The starting design is a 66-residue minibinder that rests its first two helices, and the loop after them, against a MerR family transcriptional regulator from Bradyrhizobium. All structures and binding effects described here are computed, not measured.

Target sequence: MKIDTNEEVFTSDKVAAAAGCSEATLRQWRNRYEFLENTVTGGMEVKRFSLSDICVVRAIKVLTDYGLSARDAISLANHPMGLRRLFAAFLSKSHRVQTLLSIRSSKSKNKTFEFSLFGPEHFYYEMERSGGVMTVLDLTVIAEHVFNHFEQQNKK

Starting design: MSKLEHNVELALDVADEILKEEPDPEKALNIVIEGYKDQFDNIAYGNGLDEFIERFKEEFYERRRR

The two are predicted to dock like this:
Amino acid sequence: MKIDTNEEVFTSDKVAAAAGCSEATLRQWRNRYEFLENTVTGGMEVKRFSLSDICVVRAIKVLTDYGLSARDAISLANHPMGLRRLFAAFLSKSHRVQTLLSIRSSKSKNKTFEFSLFGPEHFYYEMERSGGVMTVLDLTVIAEHVFNHFEQQNKK
Amino acid sequence: MSKLEHNVELALDVADEILKEEPDPEKALNIVIEGYKDQFDNIAYGNGLDEFIERFKEEFYERRRR
Repeated sequence: MKIDTNEEVFTSDKVAAAAGCSEATLRQWRNRYEFLENTVTGGMEVKRFSLSDICVVRAIKVLTDYGLSARDAISLANHPMGLRRLFAAFLSKSHRVQTLLSIRSSKSKNKTFEFSLFGPEHFYYEMERSGGVMTVLDLTVIAEHVFNHFEQQNKK
Repeated sequence: MSKLEHNVELALDVADEILKEEPDPEKALNIVIEGYKDQFDNIAYGNGLDEFIERFKEEFYERRRR
């Protein structure tokens, strides 16, 4: 059965497992940084998450493992053209072109990071422009990690 | 696919996702454009932001006419 990538059906334990982080870590991120804000405002209601939300959590997990602060990684998700919207759009297609997102520090204004979106054929061009070092998320690889987790669960 | 084409294609898909929660197409369009102005400095080598906006707007309205 095909799951709508934006349908909110997953509990936090399933999200954490598929993203590769602990549920406690996910809870801390949600509480401390207004990440994946929920509708739970005083009741016992448990927030549900979409498949695209899990991809965002996975991206934050791998970025923080690599050395980004949780605050910085989560700010990438919350921007109007941030990771949340990019993954929602990327996953909405049945035929997805491999898509890379570079993230670099911004020296100007109040912005922490600047994005550049490109295909793999432009990788070395982007690396040269970046001066030899850049942080790159492969949206395809992140999504495949999450999809593979649930495919393995279904085969049990 | 060129860097410009990658950005236009994903921007159109982002706009479609925004329209699910923001029914005003002009607001959805502006969210994407302002986000690109604000966060995406290198949309296309040698072509820049103006060409992106022109192409994105053209394709955005084309999709809505169908």

The binder's first helix runs from the target's Phe118 and Leu117 across to its helical residues Arg85, Ala89 and Lys93. The second helix covers target Met81, and the following loop lies along the target strand containing Phe115. Each new design is compared with the reference, the best design so far.

## Design 1: position 41

Is predicted binding tighter, looser or the same with D41Q? Looser. Binder Asp41, in the loop, sits near the like charge of target Glu114. Glutamine should relieve that repulsion, yet the variant cannot be placed on the target with confidence, so the contacts offer no explanation. The starting design remains the reference.

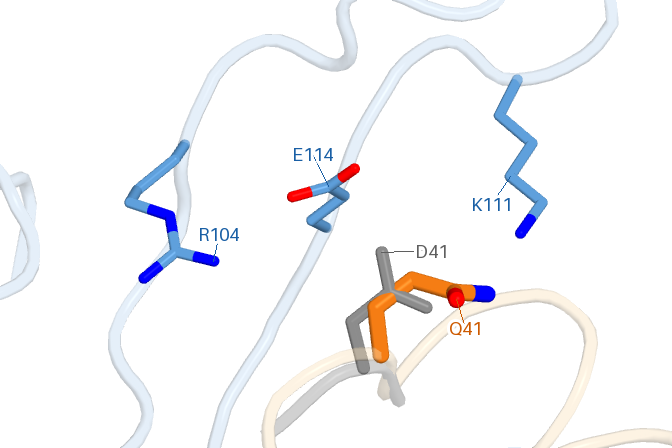
D41Q near target Arg104, Lys111 and Glu114, with the old side chain gray, the new one orange and the target's residues blue. In every panel, a dashed line is a polar contact in that particular model; the text follows the consensus of the predictions, so the two can differ.

## Design 2: position 14

Is V14W likely to harm binding? Yes, the predicted harm is large. Binder Val14, on the first helix, nestles against target Met81, Arg85 and Ala89. With tryptophan no reliable binding arrangement emerges, perhaps because its double ring is too bulky for the space. Valine stays.

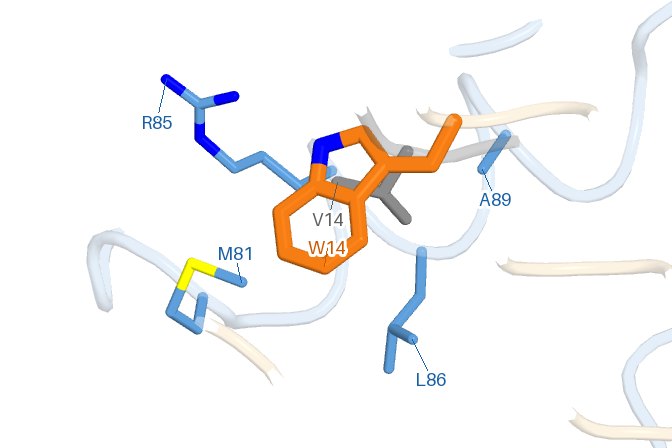
V14W beside target Met81, Arg85, Leu86 and Ala89.

## Design 3: position 6

Could H6F cost the binder some of its grip? No, the modelled grip tightens. Binder His6, early in the first helix, lies against target Phe118 and Gly119. Phenylalanine keeps both and adds target Thr99, Leu117 and His122. A nonpolar ring probably suits this patch better than polar histidine, outweighing a few contacts lost elsewhere along the helix. This design becomes the reference.

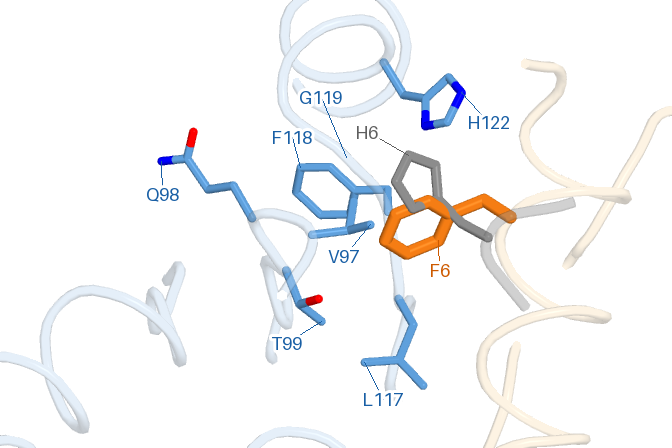
H6F among target Thr99, Leu117, Phe118, Gly119 and His122.

## Design 4: position 36

Is Y36L expected to enhance affinity, reduce it or leave it unchanged? It sharply reduces predicted affinity. Binder Tyr36, on the second helix, leans against target Met81, and so does leucine. Elsewhere, binder Asp41 loses a salt bridge that it makes to target Arg129 in the reference. The contacts hardly explain so large a drop, though an aromatic ring may cradle methionine better. Tyrosine is retained.

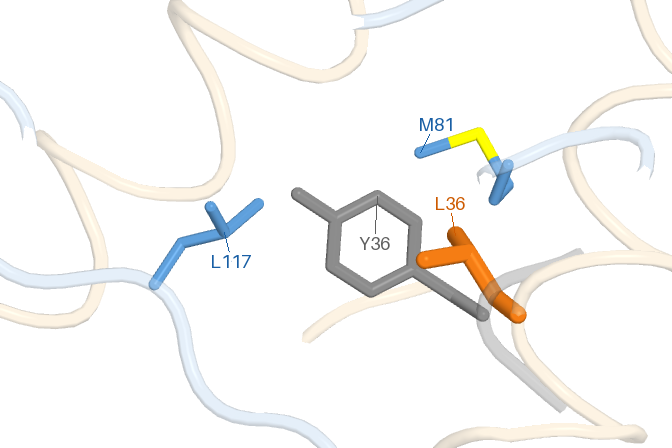
Y36L with target Met81 and Leu117.

## Design 5: position 7

What is the verdict on N7V: tighter, looser or the same? Looser, by prediction. Binder Asn7, on the first helix, hydrogen-bonds to the backbone of target Leu117. Valine has no polar group to offer and only grazes that residue, so the missing bond is the likely cost. The reference is unchanged.

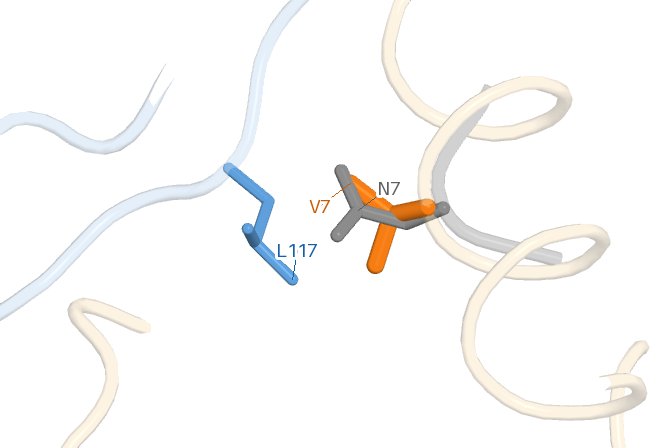
N7V next to target Leu117.

## Design 6: position 14

Is V14L likely to be harmful to binding? Yes, it is computed to be harmful. In the reference, binder Val14 touches target Met81 and Ala89. Leucine also reaches target Arg85 and Leu86, but binder Tyr36 loses contact with target Met81. As with tryptophan, the extra bulk may wedge the surfaces apart, so more contacts at one position need not help. Valine is kept.

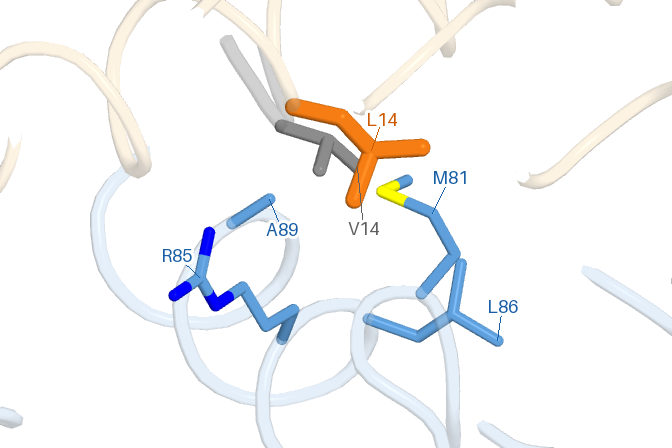
V14L against target Met81, Arg85, Leu86 and Ala89.

## Design 7: positions 45 and 63

Might Y45F+R63D loosen the binder's hold? Yes, the predicted hold is much looser. Binder Tyr45, in the loop, has no consistent target contact, while binder Arg63, on the third helix, sits near the like charge of target Lys93. Reversing that charge looks attractive, but the model finds no dependable complex. The cause is unclear, and neither replacement can be singled out. Both are dropped.

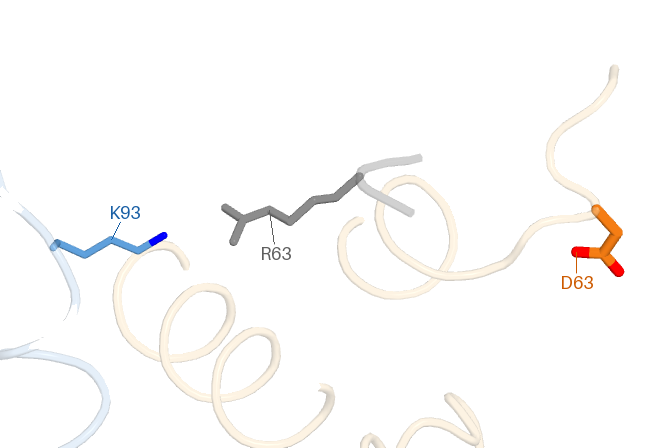
R63D near target Lys93, with the variant laid onto the earlier design's pose.

## Design 8: positions 6 and 35

How does F6Y+G35Y classify: affinity-enhancing, affinity-reducing or neutral? Strongly affinity-reducing, in the prediction. Binder Phe6 covers the patch around target Leu117 and Phe118, while binder Gly35, on the second helix, just brushes target His79 and Met81. With both tyrosines, the binder's placement becomes uncertain. A buried hydroxyl at position 6 or crowding at position 35 could be responsible. Neither is carried forward.

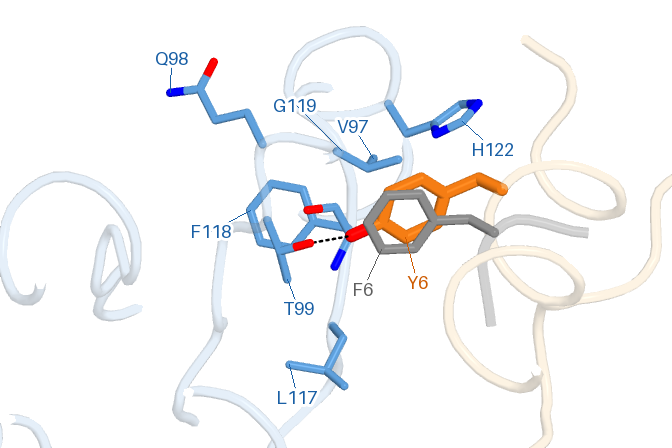
F6Y among target Thr99, Leu117, Phe118, Gly119 and His122.

## Design 9: position 1

Does M1P make predicted binding tighter, looser or the same? About the same. Binder Met1, at the chain's tip, hydrogen-bonds through its backbone to target His122, and proline preserves that bond. The side chain seems to matter little here. Without a clear gain, the reference keeps methionine.

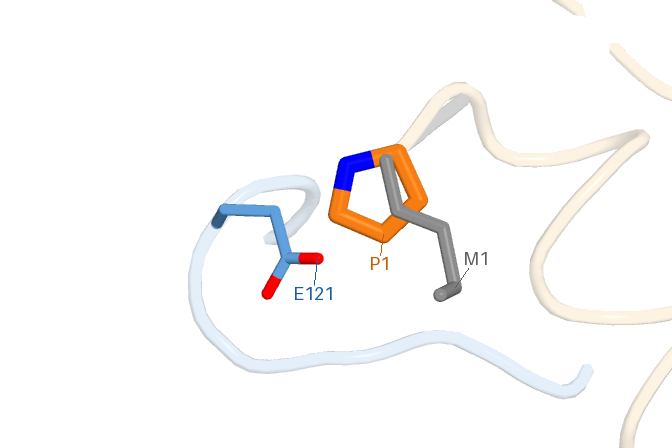
M1P near target Glu121.

## Design 10: positions 32 and 38

Is V32M+D38Q likely to hurt binding? Yes, it is predicted to hurt. Both positions are on the binder's second helix, where methionine touches target Met81 just as Val32 does. Binder Asp38 hydrogen-bonds to target His79 and, through its backbone, to target Lys111, whereas glutamine only skims them. Losing those bonds is a plausible cause, although the two replacements are not separated. The pair is set aside.

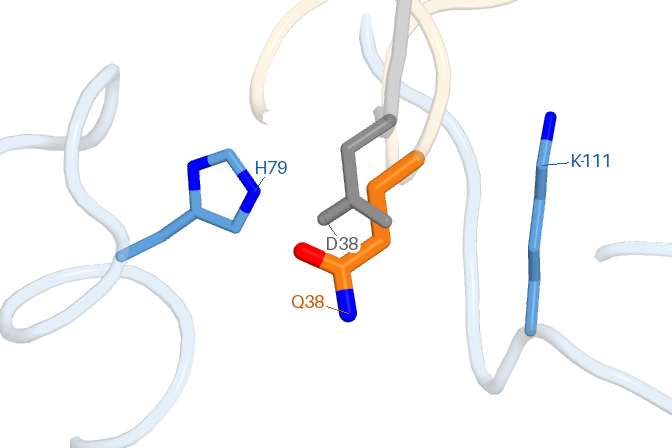
D38Q beside target His79 and Lys111.

## Design 11: positions 1 and 17

Could M1R+E17M weaken the grip on the target? No, the computed grip stays about as before. Arginine keeps the binder's backbone bond to target His122. Binder Glu17, on the first helix, hydrogen-bonds to target Asn6 and Ser92 and lies over target Ala88 and Ala89. Methionine gives up the bonds but rests against Asn6 and both alanines, possibly an even trade of polar for nonpolar contact. The reference stands.

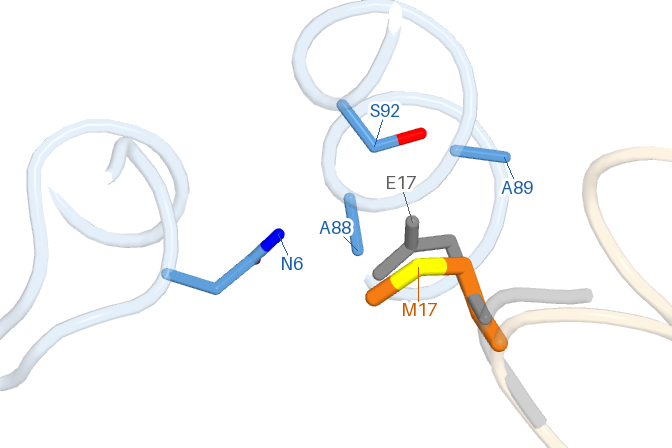
E17M with target Asn6, Ala88, Ala89 and Ser92.

## Design 12: positions 6 and 40

Would F6N+F40L raise, lower or preserve affinity? It greatly lowers predicted affinity. Binder Phe6 covers its patch around target Phe118, and binder Phe40, in the loop, contacts target Met81, Phe115 and Leu117. Without these rings, no trustworthy binding mode appears. Small, polar asparagine seems a poor match for the first patch, but its share of the loss is unknown. Both replacements are discarded.

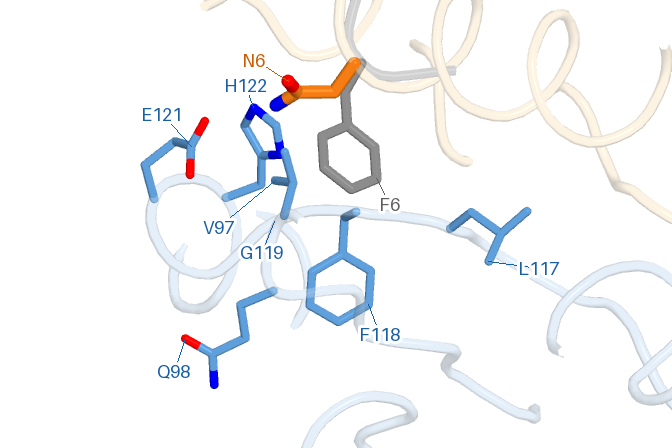
F6N near target Val97, Leu117, Phe118 and His122, with the variant laid onto the earlier design's pose.

## Design 13: positions 40 and 41

Tighter, looser or the same: what does F40P+D41Q do to binding? The prediction is tighter. Proline gives up the contacts of binder Phe40 with target Met81, Phe115 and Leu117, and only brushes target Lys111. Replacing binder Asp41 removes salt bridges to target Arg104 and Arg129, along with the repulsion from target Glu114. Binder Gln41 instead hydrogen-bonds to the backbone of target Phe115, as binder Gln39 now does, and its own backbone bonds to target Arg129.

D41Q alone fares worse in the starting design, so context matters. Proline may shape the loop to present these glutamines, but it is never tried alone, and Phe6 is now present too. The pair enters the new reference.

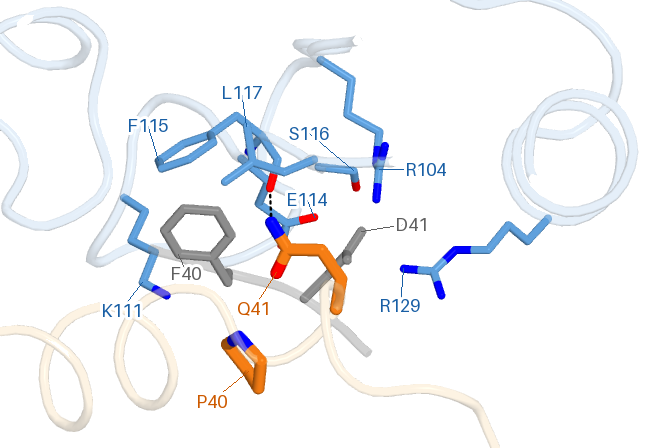
F40P+D41Q by target Arg104, Lys111, Glu114, Phe115, Leu117 and Arg129.

## Design 14: positions 32 and 36

Is V32I+Y36E likely to damage binding? Yes, the model predicts weaker binding. Binder Val32 hardly reaches target Met81 in this reference, and isoleucine closes the gap. However, glutamate makes only glancing contact with target His79 and Met81, where binder Tyr36 sits firmly against Met81. Binder Asp38 and Gln39 also lose hydrogen bonds. Given the Y36L result, losing the ring is the likelier culprit. The reference does not change.

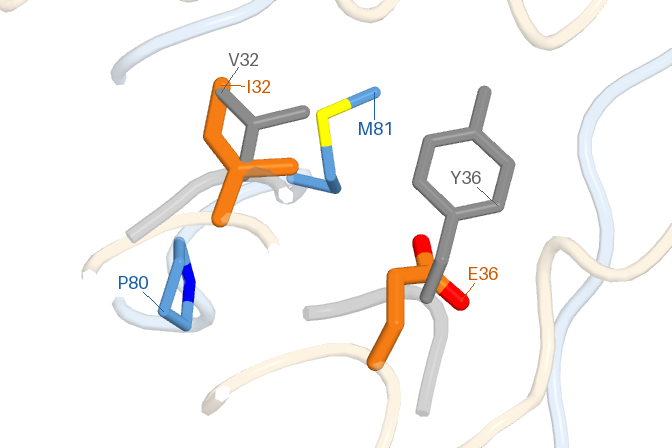
V32I+Y36E around target Pro80 and Met81.

## Design 15: position 6

Could F6T cost the binder part of its hold? Yes, the modelled hold loosens severely. Binder Phe6 here spans target Val97, Thr99, Leu117, Phe118, Gly119 and His122. Threonine makes no lasting target contact, and the binder's bonds from Met1 to target His122 and from Gln41 to target Phe115 vanish. The ring appears to anchor this end of the helix, and it stays.

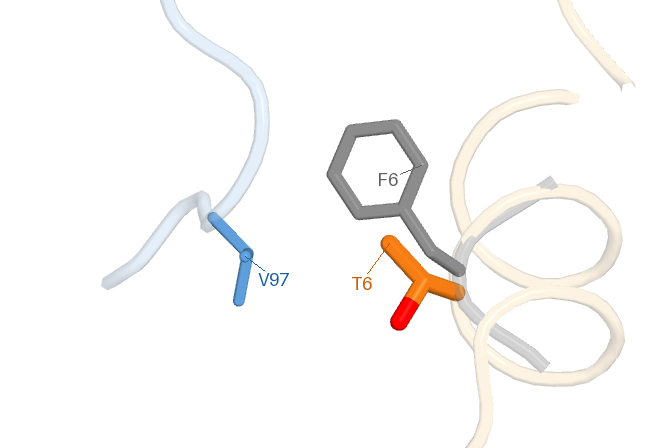
F6T near target Val97, with the old binder laid onto the new pose.

## Design 16: position 32

Is V32I on its own affinity-enhancing, affinity-reducing or neutral? Affinity-enhancing, as predicted by the model. Isoleucine's extra carbon turns the faint touch of binder Val32 on target Met81 into close nonpolar contact, a likely source of the gain. Binder Lys3 and Gln39 also settle against target Glu126 and Glu114, respectively. This result points to Y36E as the liability in design 14. V32I joins the reference.

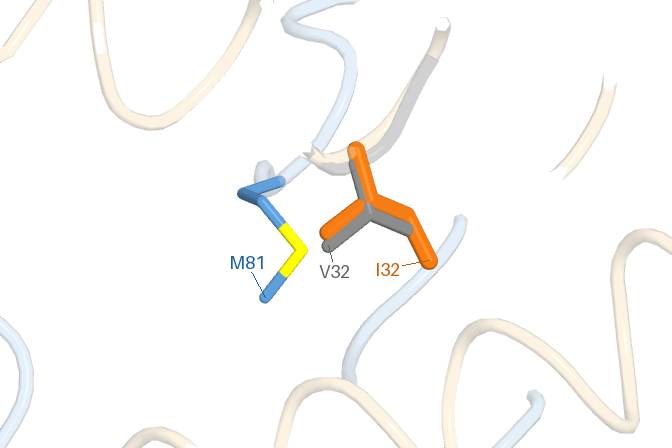
V32I beside target Met81.

## The best design and the target's preferences

The best design overall carries H6F+V32I+F40P+D41Q. It is predicted to bind far better than the starting design, with a confidently modelled interface.

Final design: MSKLEFNVELALDVADEILKEEPDPEKALNIIIEGYKDQPQNIAYGNGLDEFIERFKEEFYERRRR

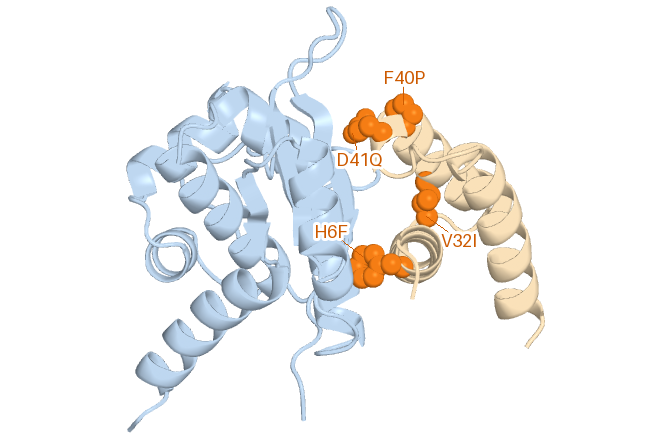
The whole final complex, with the target pale blue, the binder pale orange and side chains that differ from the start as orange spheres.

On the binder's first helix, the predictions favor phenylalanine at position 6, filling the patch around target Leu117 and Phe118. They favor asparagine at 7, for its bond to the backbone of target Leu117, and compact valine at 14. On the second helix, they favor isoleucine at 32 and tyrosine at 36, both against target Met81, and probably aspartate at 38 for its bond to target His79. In the loop, they favor Pro40 and Gln41 as a pair, with binder Gln39 and Gln41 bonding to the backbone of target Phe115.

Binder position 1 appears tolerant, and position 17 may accept glutamate or methionine. The predictions argue against a small polar residue at 6, a nonpolar substitute at 7, extra bulk at 14 and loss of the ring at 36. They also caution against changing a charge merely because a like charge lies nearby on the target.